The starting design is a helical minibinder of 84 residues, set against a DUF1934 domain-containing protein from Lachnospiraceae.

Starting binder: MKRKIFLKLLNFEKDPDEEEVEKKIKIIIKMIEVFIEKFDGDSEDSKRIKKRYEEAKDEEDPDAKKLKELIKLLFRLILANIKL

Target: MKVRIEMNTRQTIDGDTDIIDVVSEGILREVGDGTQIITYFQDGVHNEMRVDMAGKEIIVIRNWKQENAFHYKEKVHHVMNYETPMGYMELGFDTKYVEIDRIHADSVMNILLIYDVTQYGKPVSENEIRIRLTKI

The binder's first two helices lie against the target's loop around Pro85 and Met86 and the strand that follows. Helices 3 and 4 face a strand region bearing the target's Asp14, Asp16 and Asp18, and the binder's tail reaches nonpolar residues such as the target's Phe70, Tyr72 and Ile129. All structures here are computed, and every outcome comes from scoring a modelled interface rather than from measurement.

We begin with Glu13Leu in helix 1, where the glutamate has no steady contact with the target. The mutant scores above the start and becomes the current lead. Leucine rests against the target's Asp14, so removing a negative charge near that acid may help, although contacts also shift elsewhere along helix 1.

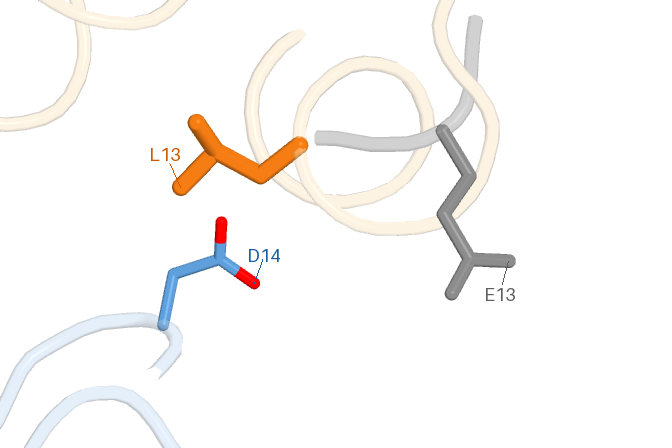
Glu13Leu beside the target's Asp14, with the old binder laid onto the new pose, the old side chain gray, the new one orange and target residues blue. Here and below, any dashes link polar atoms that lie close in one sampled model; the discussion ignores those that don't recur across predictions.

The next mutant combines Leu79Gln in helix 4 with Leu84Pro at the tail's end. Leu79 touches the target's Gln11, while Leu84 lies against its Val60, Tyr72, Leu113 and Ile129. The result is a predicted gain, and both mutations are carried forward. Gln79 contacts the target's Gln11 and Val117 and hydrogen-bonds to its Ser125, while Pro84 retains the contacts with Tyr72 and Ile129. An amide plausibly suits the partly polar site and proline may stiffen the tail, but their contributions cannot be separated.

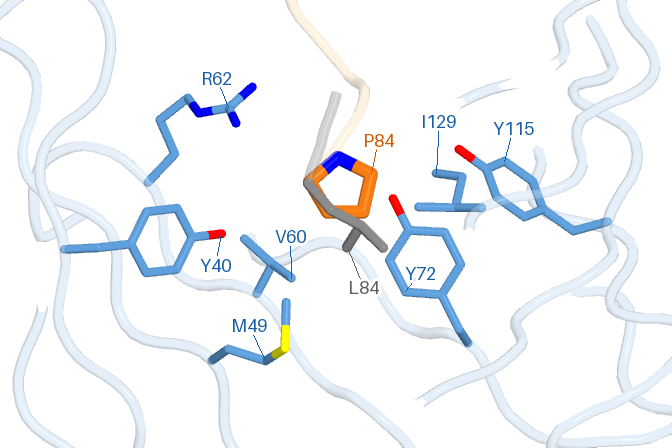
Leu84Pro with the target's Val60, Arg62, Tyr72 and Ile129 among the surrounding residues.

Arg76His alters a helix 4 residue that forms a salt bridge with the target's Asp18, hydrogen-bonds to its Gln11 and the backbone of Asp16, and leans on its Ile13. This mutant scores far below the current lead. Histidine keeps only the Ile13 contact, probably because it is too short, and too seldom charged, to sustain the polar network.

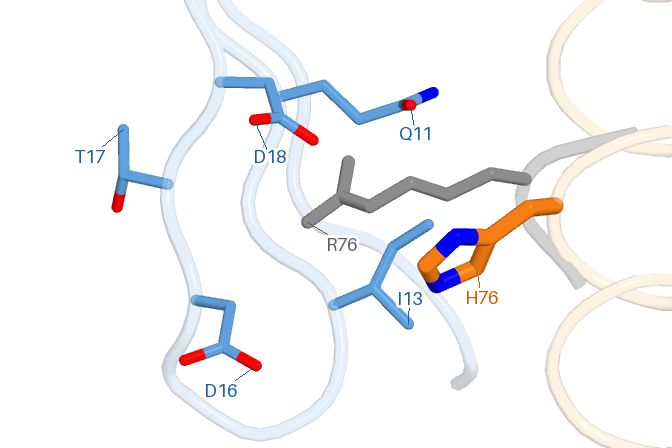
Arg76His near the target's Gln11, Ile13, Asp16 and Asp18.

Gln79Glu swaps an amide for an acid where the binder touches the target's Gln11 and Val117 and bonds to its Ser125. It is inferior by the score. Glutamate still hydrogen-bonds, to both Gln11 and Ser125, so the cost may lie in partly burying a charge beside Val117.

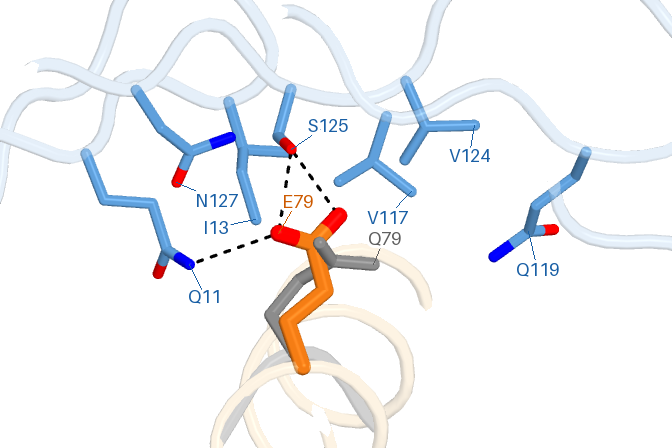
Gln79Glu among the target's Gln11, Val117, Gln119 and Ser125.

In Pro84Ser, the residue replaced sits against the target's Tyr72 and Ile129. A large predicted loss follows. Serine leaves those partners and merely grazes the target's Gln42 and Arg62. A small polar side chain seems a poor match for the nonpolar site that both leucine and proline occupy.

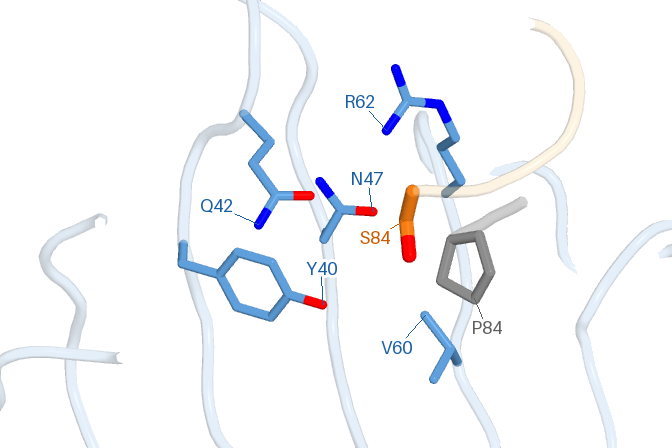
Pro84Ser near the target's Tyr40, Gln42 and Arg62, with the old binder laid onto the new pose.

One position earlier comes Lys83Arg. The lysine touches the target's Ile20, and its backbone bonds to the target's Arg62. The mutant is superior by the score and takes over as the current lead. Arginine lies against both Thr9 and Ile20 of the target, suggesting that its broad, flat end covers more of the strand surface, since no salt bridge appears.

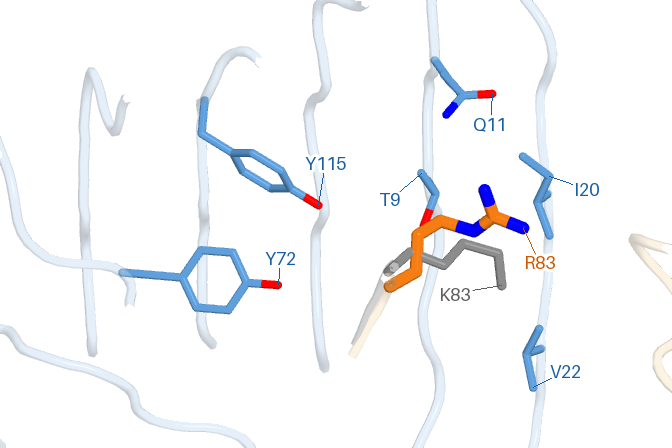
Lys83Arg with the target's Thr9, Gln11, Ile20 and Val22.

Back in helix 1, Leu10Ile changes a residue resting on the target's Lys122. The score is essentially unchanged, and leucine stays. Isoleucine keeps that contact and adds the target's Val124, so either shape appears to fit.

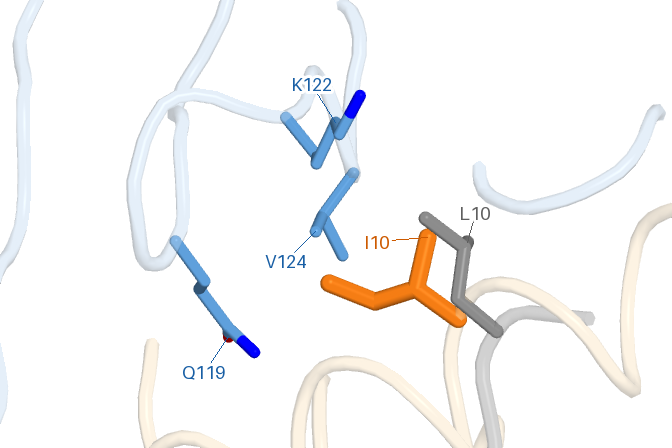
Leu10Ile beside the target's Gln119, Lys122 and Val124.

Arg3Lys is next paired with Gln79Glu. Arg3, in helix 1, lies on the target's Tyr120, and Gln79 now bonds to the target's Gln11, Gln119 and Ser125. Together they score below the current lead. Lys3 only brushes the target's Asn81, Tyr88 and Tyr120, and Glu79 lacks the bond to Gln119. This pair alone cannot tell us how the loss is shared.

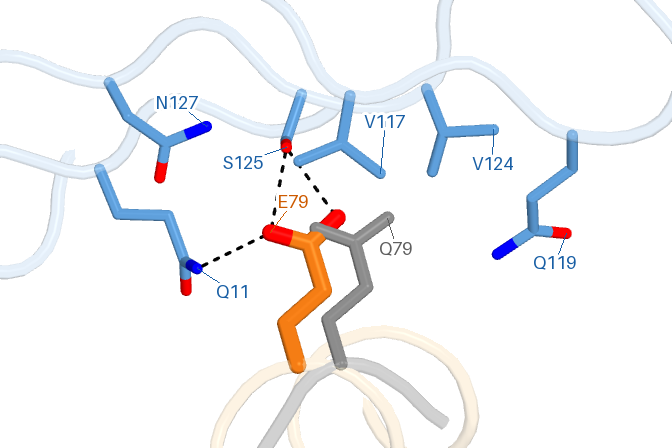
Gln79Glu, from the double mutant, near the target's Gln11, Val117, Gln119 and Ser125.

Now Gln79Glu is made by itself in the current lead, replacing the amide that holds those three hydrogen bonds. Again there is a predicted loss, so the lysine is not needed to explain the previous result. Glutamate keeps the target's Gln11 and Ser125 as partners but loses Gln119. Besides carrying a charge, it can only accept hydrogen bonds, whereas glutamine can also donate them, which may matter here.

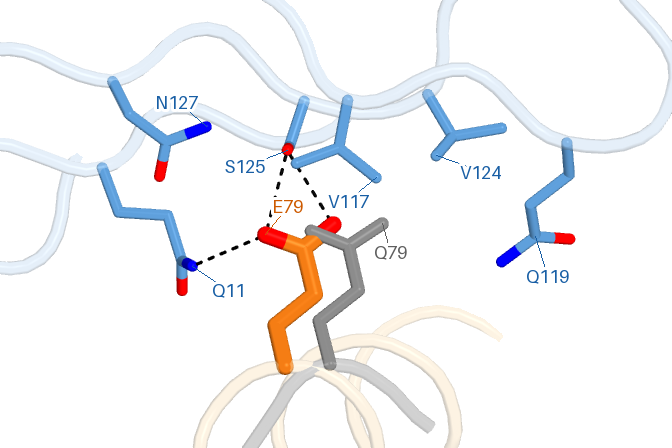
Gln79Glu as a single mutation, with the target's Gln11, Val117, Gln119 and Ser125.

Phe39Ala removes a ring from the loop after helix 2, where the current lead has no steady target contact. The two designs score about level, and the mutation is not kept. Alanine makes only a glancing contact with the target's Pro85, and the ring apparently adds little to the interface.

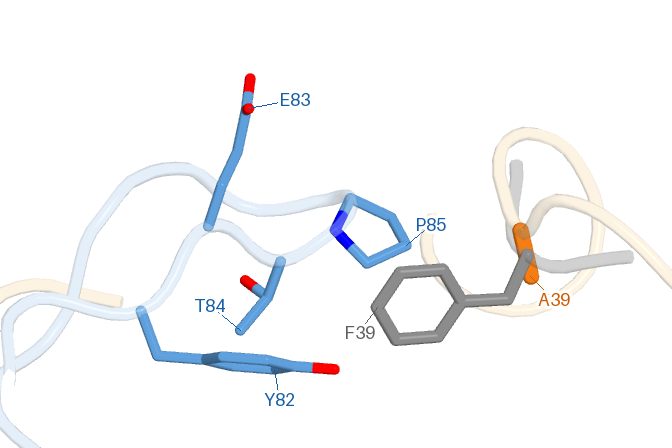
Phe39Ala near the target's Tyr82, Thr84 and Pro85.

Further along that loop, Ser43Tyr enlarges a residue that touches the target's Asp43. This mutant is far inferior by the score. Tyrosine makes a backbone hydrogen bond to that aspartate, but its ring finds no partner. The contacts do not explain so large a drop, though the bulk may disturb the loop.

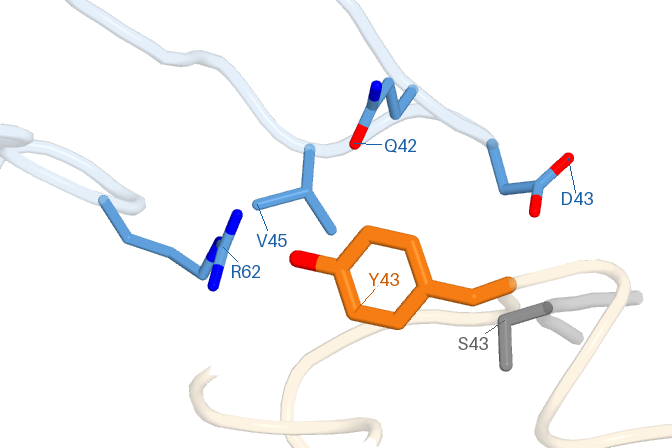
Ser43Tyr with the target's Gln42, Asp43, Val45 and Arg62.

Another double mutant joins Leu7Asn and Phe39Leu. Leu7, in helix 1, rests on the target's Lys122, while Phe39 has no steady partner. Neither gain nor loss is predicted, and the current lead stands. Asn7 hydrogen-bonds to Lys122, perhaps trading a nonpolar contact for a comparable polar one, and Leu39 remains out of steady contact.

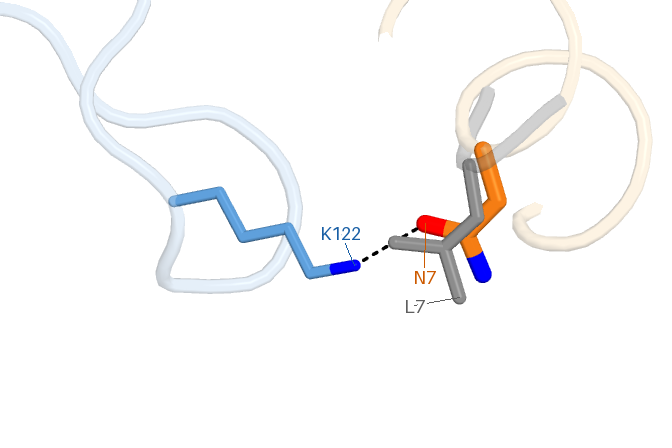
Leu7Asn beside the target's Lys122.

Phe35Leu and Asn81Ile also arrive together. Phe35, in helix 2, covers the target's Thr84, Pro85 and Met86, and the backbone of Asn81, in the tail, bonds to the target's Arg62. Their score falls far below that of the current lead. Leu35 scarcely reaches Pro85 and Met86, while Ile81 keeps the backbone bond and adds contact with the target's Tyr82. Losing the ring's coverage is a plausible cause, but a branched residue could also strain the tail, and neither mutation is isolated.

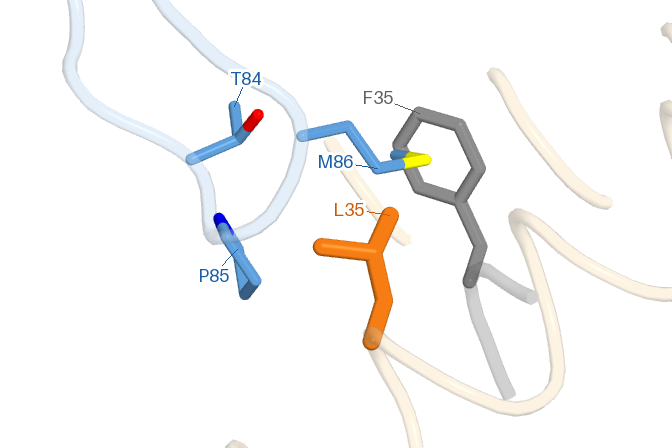
Phe35Leu against the target's Thr84, Pro85 and Met86.

Arg76Phe puts an aromatic ring in place of the arginine that links the target's Gln11, Ile13, Asp16 and Asp18. The predicted loss is large. Like histidine, phenylalanine touches only Ile13, and the binder's Arg52 also loses its salt bridge to Asp18. Bulk appears to be no substitute for charge and hydrogen bonding.

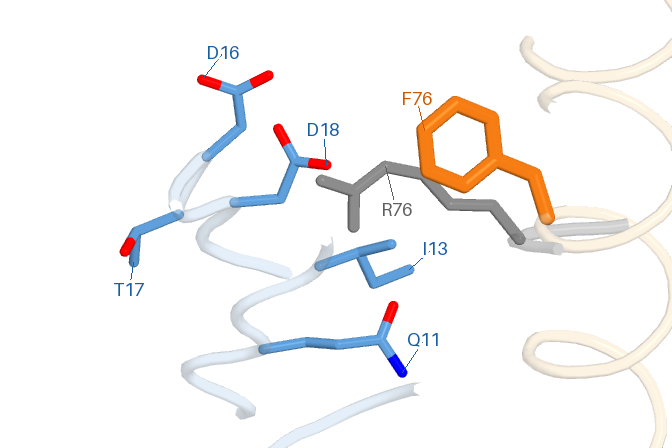
Arg76Phe with the target's Gln11, Ile13, Asp16 and Asp18.

Arg76Gln replaces that same arginine, with its salt bridge and hydrogen bonds, by a neutral polar side chain. It scores far below the current lead. Glutamine bonds to the target's Asp18 but loses the other partners. Taken together, the three replacements suggest that this site needs arginine's combination of reach, positive charge and multiple donors.

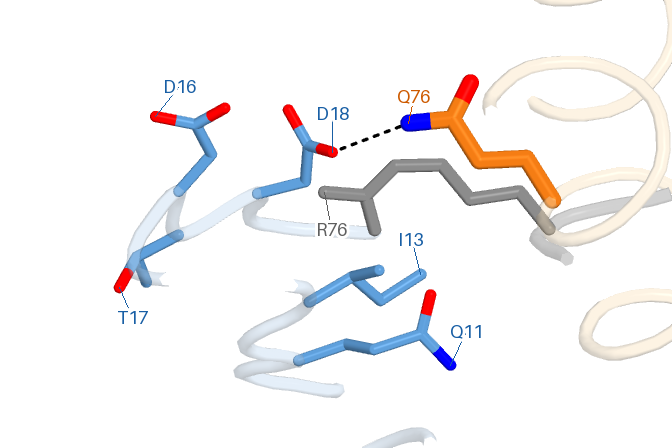
Arg76Gln near the target's Gln11, Ile13, Asp16 and Asp18.

Glu69Ala removes a helix 4 acid lying close to the like charge of the target's Asp16. By the score, the mutant is greatly inferior. Alanine makes no steady target contact, and relieving repulsion should ordinarily help, so the contacts leave this result unexplained. Glu69 might instead support the binder's own structure.

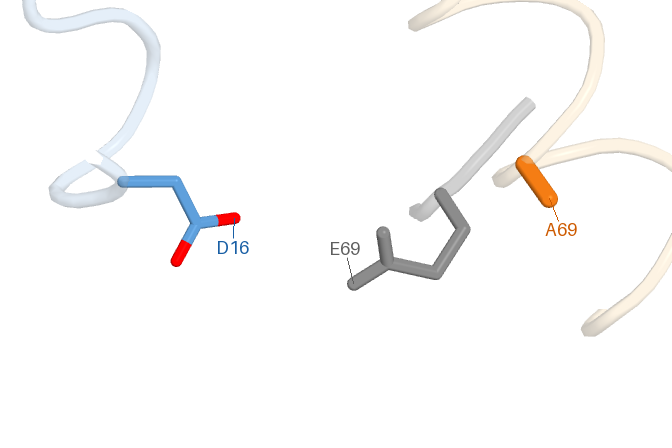
Glu69Ala near the target's Asp16.

The best design overall carries Glu13Leu, Leu79Gln, Lys83Arg and Leu84Pro. It scores far above the start, and its interface is predicted with confidence.

Final binder: MKRKIFLKLLNFLKDPDEEEVEKKIKIIIKMIEVFIEKFDGDSEDSKRIKKRYEEAKDEEDPDAKKLKELIKLLFRLIQANIRP

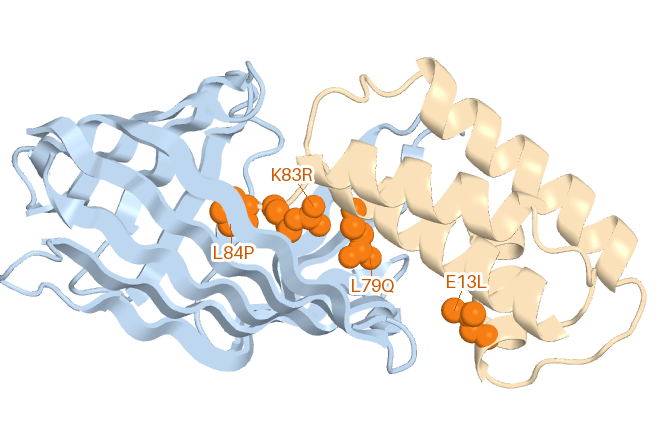
The whole final complex, with the target pale blue, the binder pale orange and side chains that differ from the start shown as orange spheres.

For this target, the predictions favor a binder that meets the acidic patch with positive charge. Arg76 is the clearest requirement, with the binder's Arg48, Arg52, Lys68 and Lys72 forming further modelled salt bridges. Position 79 favors a neutral amide over an acid among the target's Gln11, Gln119 and Ser125. In the tail, Ile82 sits among the target's Phe70, Tyr82 and Phe93, arginine is preferred to lysine at 83, and proline at 84 supplies nonpolar contact with the target's Tyr72 and Ile129. Phe35 covers the target's Pro85 loop and is probably worth retaining, though it is changed only as part of a pair.

Leucine is favored over glutamate at binder position 13, although it has no steady contact in the final model, and positions 7, 10 and 39 appear to tolerate the changes tried. The predictions argue against histidine, phenylalanine or glutamine at 76, glutamate at 79, serine at 84, tyrosine at 43 and alanine at 69, even though that alanine removes an apparent repulsion.